The binder covers a surface of the bacterial protein PurS, a subunit of phosphoribosylformylglycinamidine synthase, where the exposed edge of a beta sheet lies between helices. The sheet edge offers backbone hydrogen bonds, and the surrounding side chains offer patches of nonpolar surface.

Target sequence: MRKYQAHIYVTLRPSVLDPAGTAVVSGLQHMGYDTVEQVRIGKYIELSLSAQDEDSARQQLNIICDQLLANPVIENYRFDLVEREEVSA

The starting design, a 93-residue minibinder: GEEEIEGIKEYLNYSLDIFKKAKEKKIGKLRFHILAEDSKGELFLIPMGVELKENDSAEEVFKEAVRKFLDFFKKRDKKIAEEFKEAFKKYLQ

Backbone model:
Amino acid sequence: MRKYQAHIYVTLRPSVLDPAGTAVVSGLQHMGYDTVEQVRIGKYIELSLSAQDEDSARQQLNIICDQLLANPVIENYRFDLVEREEVSA
Amino acid sequence: GEEEIEGIKEYLNYSLDIFKKAKEKKIGKLRFHILAEDSKGELFLIPMGVELKENDSAEEVFKEAVRKFLDFFKKRDKKIAEEFKEAFKKYLQ
Repeated sequence: MRKYQAHIYVTLRPSVLDPAGTAVVSGLQHMGYDTVEQVRIGKYIELSLSAQDEDSARQQLNIICDQLLANPVIENYRFDLVEREEVSA
Repeated sequence: GEEEIEGIKEYLNYSLDIFKKAKEKKIGKLRFHILAEDSKGELFLIPMGVELKENDSAEEVFKEAVRKFLDFFKKRDKKIAEEFKEAFKKYLQ
């Protein structure tokens, strides 16, 4: 089994209302991002998984995103996958 | 206001479901940040720094996430912070 780290980006589809994003933009302006006029709230997720190879890892990630991390009615997802090198003991 | 608080509650409740299912499926390490996309399509991360490890309780990690969200608003929007704090008490019982 090989080890992978996934960087997962879950975003709202453009037509979806986002009251949480409205709340976040107010807070961002106080942090010095005062030129940010609109924010769409989403999820950035890092997770680790084991798989036989990269193709198998991608299959697992698609299932995880479709069933767990993203609501396919209102959200899109994409991910980057990086193999982690195991340290020889 | 009420719409914003309800939106944040839905976002956090969905995150709790993710934590519970990640534990159930034995996903090893899961780290969560708020992703923000501006009108130009640029992506930003608002670091919550919340991490679920194999031995962590999903509920304890969720409470940490809620606390960090509350801290974000306490410093910037006291009205939303007080509304959020009141609304969240119902989910801690």

All structures and binding effects described here are computed, not measured. At the start, the binder's first strand pairs with the target strand running from R40 to E46. Its first helix stretches across the target from A20 to L68, and its second helix meets target H30 and M31. Each candidate is made from the best design so far and compared with it.

With E to I at position 3 in place, the binder is predicted to underperform the starting design. Binder E3, early in the first helix, only grazes target P19, so a nonpolar replacement may have little to bury itself against. The candidate cannot be placed reliably on the target, and the change is dropped.

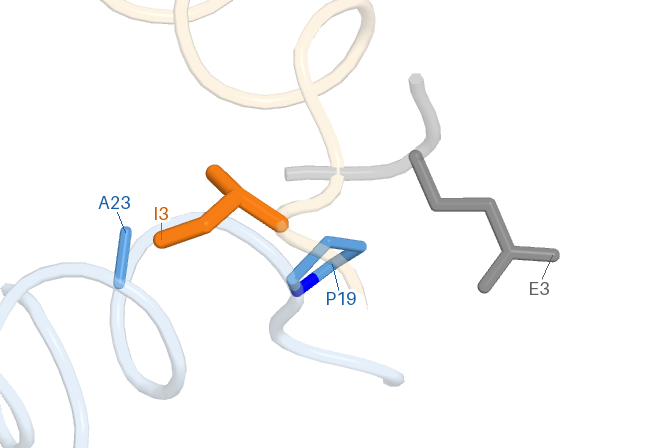
E to I at position 3, overlaid on the earlier pose near target P19 and A23, with the old side chain gray, the new one orange and target residues blue. The close-ups each come from a single predicted structure, whose polar contacts are dashed; only those that persist from model to model count as bonds in the text.

When R to A at position 31 and L to T at position 35 are introduced together, predicted binding is weakened. In the binder's first strand, R31 packs against target E46, and L35 against target Y9, G42 and K43. Smaller side chains can still pair through the backbone but probably give up packing. The new arrangement is uncertain, and neither change can be blamed alone.

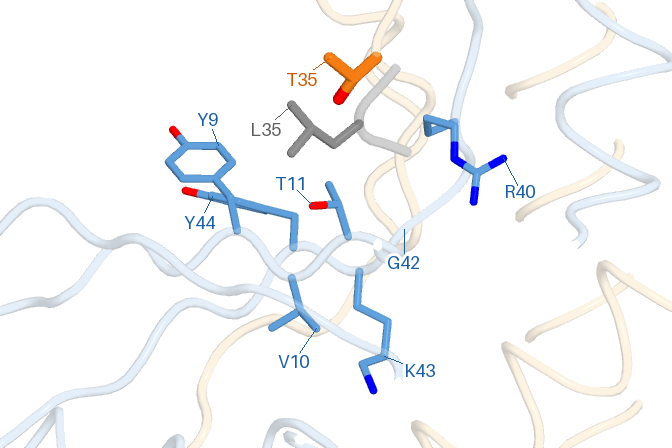
L to T at position 35, with target Y9, G42, K43 and Y44.

What R to Y at position 76 produces is weaker predicted binding. Binder R76, in the second helix, lies against target H30 and M31. A rigid ring may fit there less easily than a flexible chain, though no dependable model of the new complex is available to check this. R76 stays.

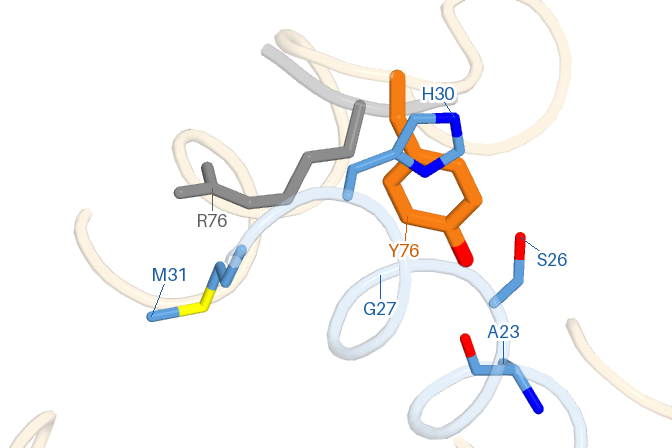
R to Y at position 76, overlaid on the earlier pose beside target H30 and M31.

Here's the takeaway for L to R at position 30: predicted binding deteriorates sharply. Binder L30, in the first strand, makes a nonpolar contact with target I45. Arginine leaves the binder's placement unresolved, plausibly because a charge is costly to bury against a hydrocarbon side chain. The starting design remains the best so far.

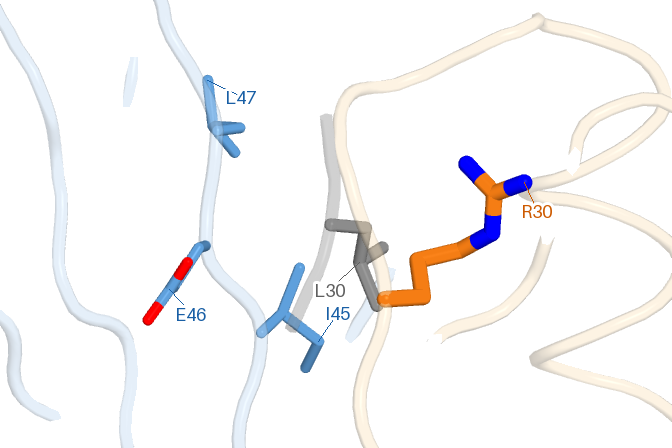
L to R at position 30, with target I45, E46 and L47.

The candidate with I to L at position 46 looks, in the predictions, like a far better binder than the starting design. In a binder loop, I46 touches target V24, whereas L46 reaches target L28 and binder F72 gains a contact with V24. The two side chains are equal in size but branch at different points, which suggests that shape improves the fit against this target helix. The change is carried forward.

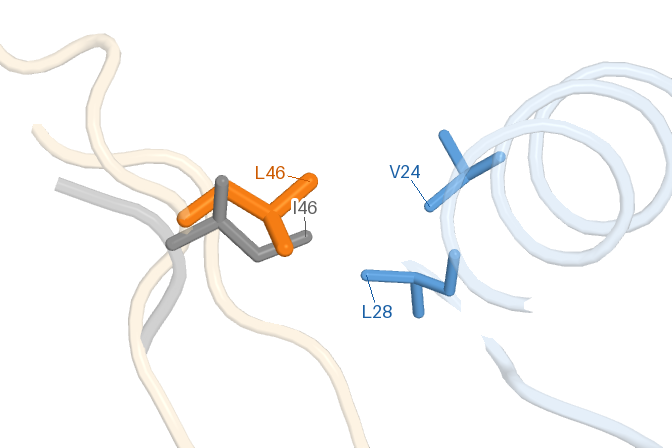
I to L at position 46, with target V24 and L28.

For H to Y at position 33 with L to K at position 35, the prediction is much weaker binding than the best design so far. Binder H33 and L35 pair with the backbone of target Y44 and G42, respectively, and both lean on Y44. A larger ring or a new charge could disturb this cluster, but the candidate has no clear binding geometry. Both changes are discarded.

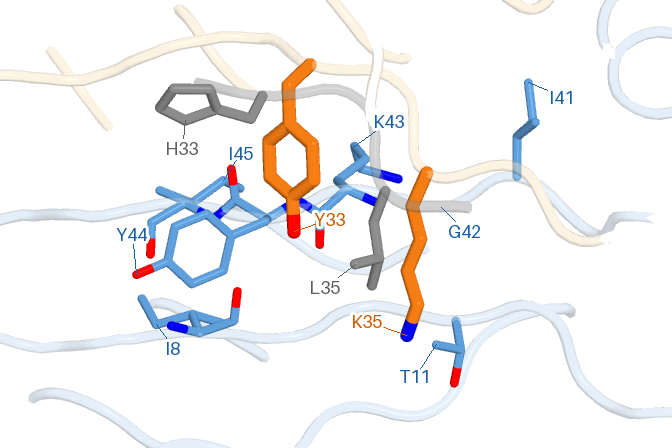
H to Y at position 33 and L to K at position 35, overlaid on the earlier pose along target G42, K43 and Y44.

With K to R at position 25 in place, the binder is expected to match the best design so far. Binder K25, in the first helix, hardly reaches target Q67, while arginine packs against it and forms a hydrogen bond. An exposed hydrogen bond often gains little because it replaces bonds to water, which may be the case here. K25 is retained.

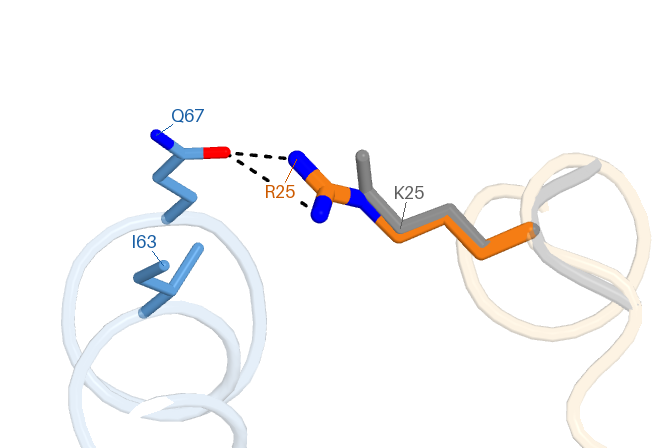
K to R at position 25, with target I63 and Q67.

When G to L at position 7 and Y to V at position 14 are introduced, modelled binding is greatly weakened. In the binder's first helix, G7 skims target P19 and A20, while Y14 contacts target K43 and hydrogen bonds to the backbone of A70 and N71. Leucine may crowd the target, and valine cannot make those bonds. With two changes and no trustworthy structure, the cause stays open, and neither is kept.

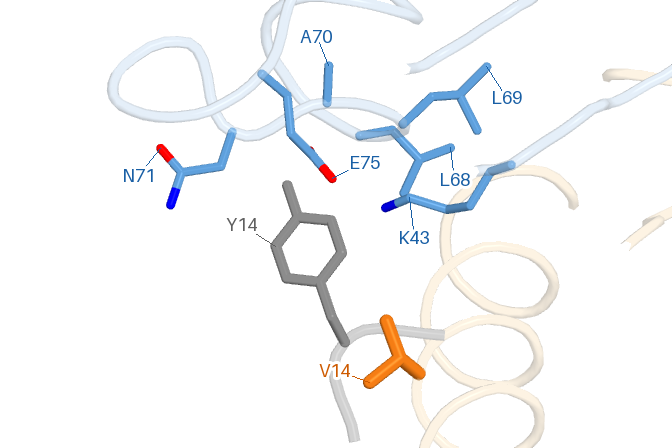
Y to V at position 14, with target K43, A70 and N71.

The change from F to I at position 73 produces much weaker predicted binding. Binder F73, in the second helix, rests on target A23. Isoleucine is also nonpolar, so the loss may reflect its shorter reach or poorer support for the binder's own fold. How this candidate would sit is unclear, and F73 stays.

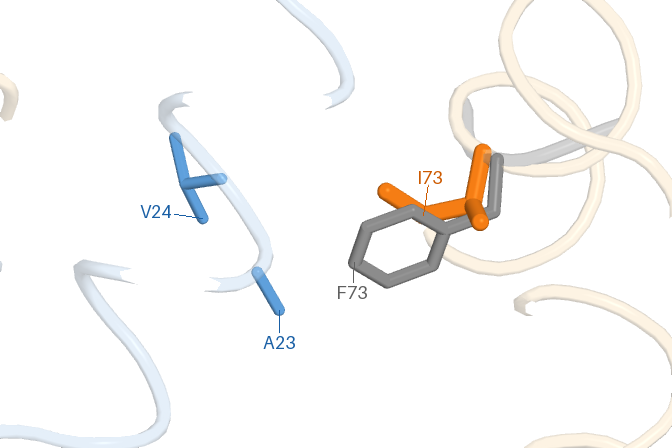
F to I at position 73, overlaid on the earlier pose near target A23 and V24.

The takeaway for Y to Q at position 11 is that computed binding deteriorates severely. From the first helix, binder Y11 covers target I41, G42 and K43 and hydrogen bonds to the G42 backbone. Glycine leaves an opening on a strand that a ring can fill, and glutamine probably fills it poorly. No convincing complex emerges, so the tyrosine remains.

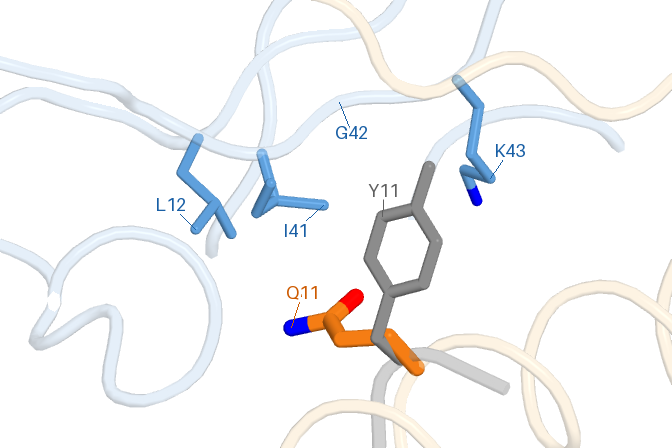
Y to Q at position 11, with target I41, G42 and K43.

The candidate with I to V at position 34 is predicted to be a better binder than the best design so far. In the current model, binder I34 only brushes target I41 and G42, whereas valine packs against I41. Binder F72 also loses a contact with target G27. Valine keeps the branched shape that suits a strand, and its smaller size may let the strands settle together. V34 is carried forward alongside L46.

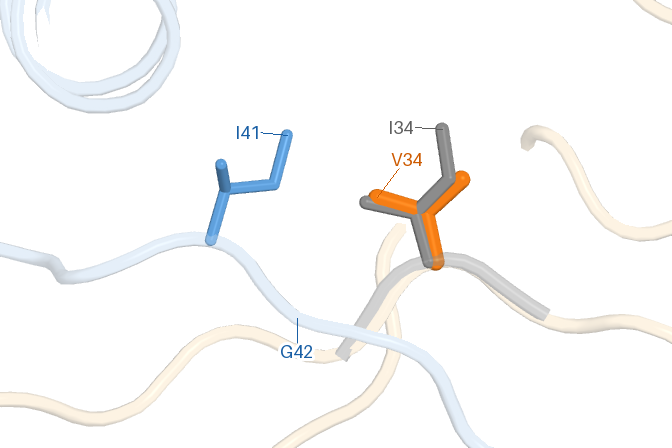
I to V at position 34, with target I41 and G42.

For Y to M at position 14, the call is essentially unchanged predicted binding. Binder Y14 packs against target A70 and N71 and bonds to their backbone, while methionine makes only glancing contact with target K43 and E75. The tyrosine's interactions therefore seem dispensable, although the tie leaves Y14 in place.

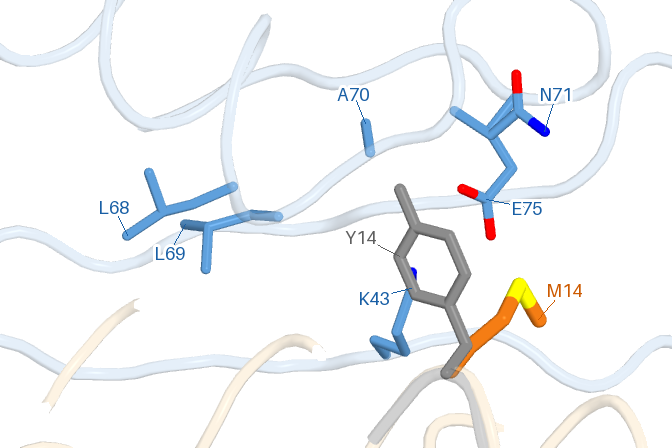
Y to M at position 14, with target K43, A70, N71 and E75.

With D to I at position 38 in place, the binder is predicted to fall far short of the best design so far. In the first strand, binder D38 lightly touches target Q38 and V39, and isoleucine is just as marginal against V36 and Q38. Elsewhere, binder Y14 loses its hold on target A70, and binder I80 loses target A23. The local contacts do not explain so large a drop. D38 stays.

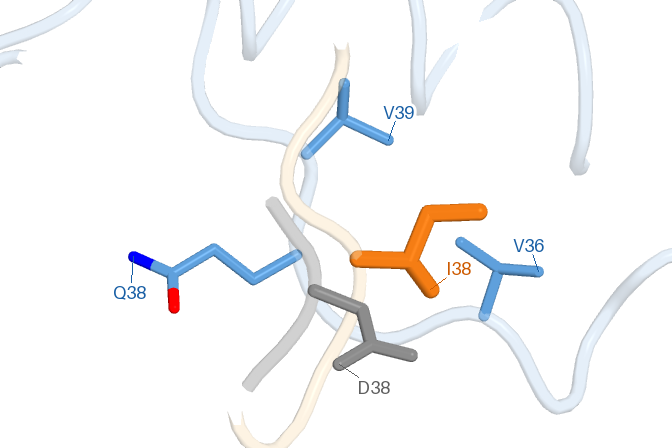
D to I at position 38, with target V36, Q38 and V39.

When I to K at position 8 is introduced, predicted binding is greatly weakened. Binder I8, in the first helix, lies on target A20 and A23, whose methyl groups offer nothing to offset a charge. That mismatch may be why the lysine candidate has no well-defined position on the target. It is set aside.

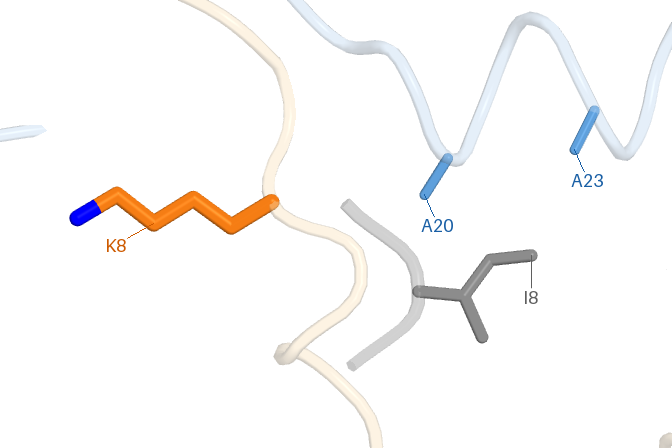
I to K at position 8, overlaid on the earlier pose near target A20 and A23.

What Y to S at position 14 and R to G at position 76 produce together is tighter predicted binding. Binder S14 trades the tyrosine's contacts with target A70 and N71 for a hydrogen bond to target K43. Binder G76 gives up most of the arginine's packing against target G27 and M31, while binder F72 gains M31 and binder D77 gains target H30. Binder R31 loses its packing against target E46. Less bulk may let neighbors move closer, but neither change can be credited alone. Both are carried forward.

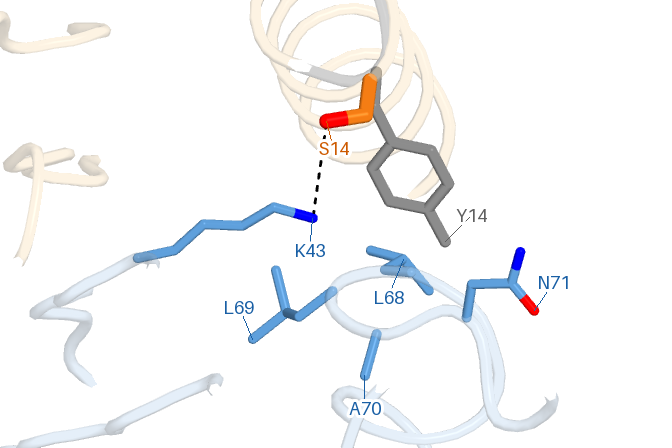
Y to S at position 14, with target K43, A70 and N71.

Here's the takeaway for L to H at position 46: modelled binding deteriorates. Binder L46 now sits against target V24, and histidine makes no consistent contact with the target, although binder F72 picks up target G27. A polar ring seems a poor substitute on this nonpolar patch, and leucine is kept.

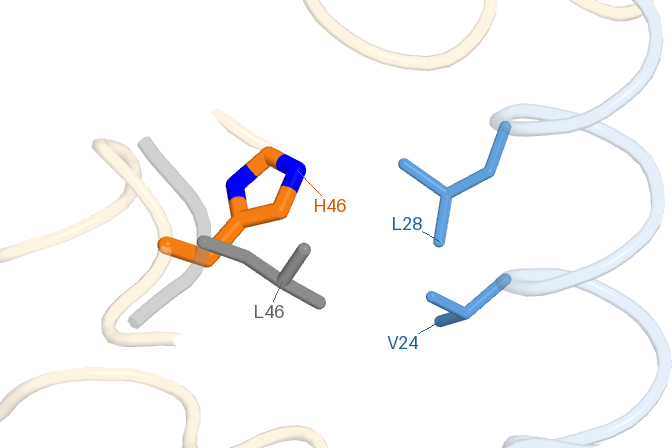
L to H at position 46, with target V24 and L28.

The candidate with E to Q at position 4 looks neither better nor worse in predicted binding than the best design so far. Binder E4, in the first helix, contacts target T22 and A23. Glutamine keeps the A23 contact and hydrogen bonds to T22, while binder L35 gains target Y9. The negative charge appears unimportant here, and the change is not adopted.

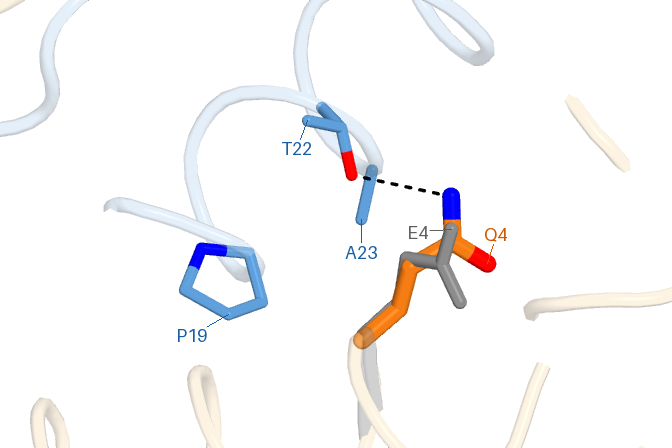
E to Q at position 4, with target P19, T22 and A23.

For K to E at both positions 75 and 79, the prediction is about the same binding. Binder position 75, in the second helix, only grazes target M31 with either residue, and position 79, in the third, has no lasting target contact before or after. Both probably face mostly solvent, where reversing a charge costs little. The lysines remain.

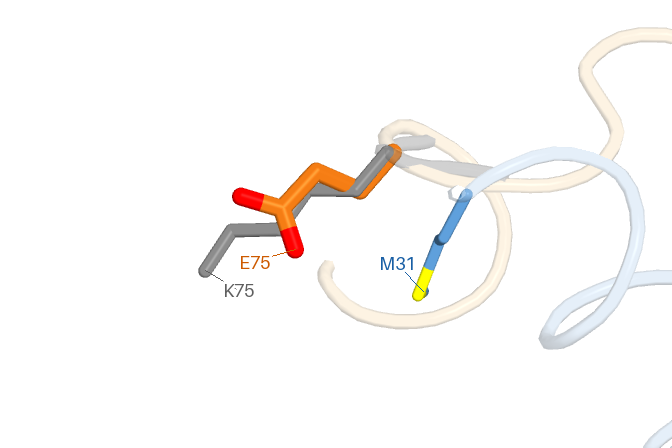
K to E at position 75, with target M31.

With I to S at position 18 and I to E at position 80 in place, the binder is predicted to underperform the best design so far by a wide margin. Binder I18, in the first helix, packs against target K43 and L69, and binder I80, in the third, against target A23. Both changes put polar groups into apparently nonpolar contacts, and either could be responsible. The bound arrangement becomes uncertain, and both isoleucines stay.

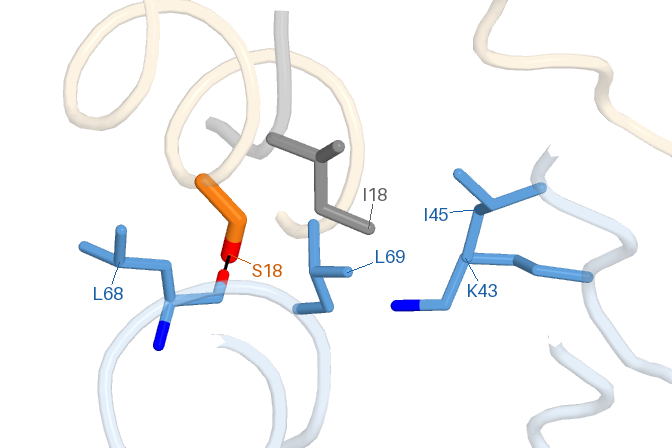
I to S at position 18, with target K43, I45, L68 and L69.

The best design overall combines Y to S at position 14, I to V at position 34, I to L at position 46 and R to G at position 76. It is predicted to bind far better than the start, with a confidently modelled interface.

Its sequence: GEEEIEGIKEYLNSSLDIFKKAKEKKIGKLRFHVLAEDSKGELFLLPMGVELKENDSAEEVFKEAVRKFLDFFKKGDKKIAEEFKEAFKKYLQ

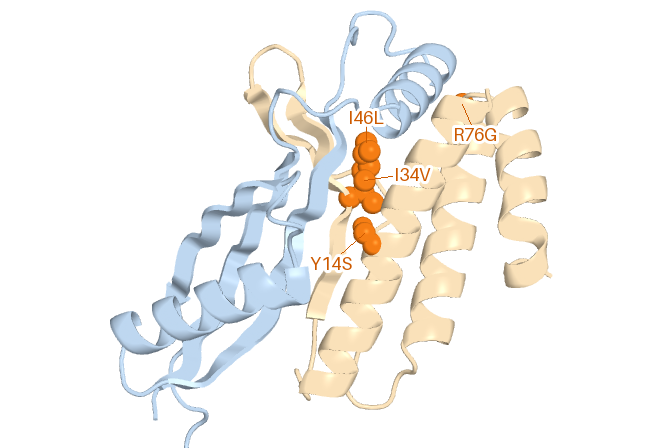
The whole final complex, with the target pale blue, the binder pale orange and side chains that differ from the start as orange spheres.

Against this target, the predictions favor a strand that pairs with the sheet edge through binder positions 31, 33, 35 and 37. Nonpolar side chains support it: leucine at 30 on target I45, a compact valine at 34 on target I41, and probably leucine at 35. Around that strand, they favor tyrosine at binder position 11 over target G42, isoleucine at 8 and phenylalanine at 73 against target A23, and leucine at 46 with binder F72 on the patch formed by target V24, L28 and M31.

Small residues at binder positions 14 and 76 are favored as a pair, as is keeping the isoleucines at 18 and 80. The polar swaps at 4, 25, 75 and 79 make little predicted difference, even when they add a hydrogen bond. The predictions argue against isoleucine at binder position 3 or 38, tyrosine at 76 and, most consistently, charged or polar groups at the nonpolar contacts.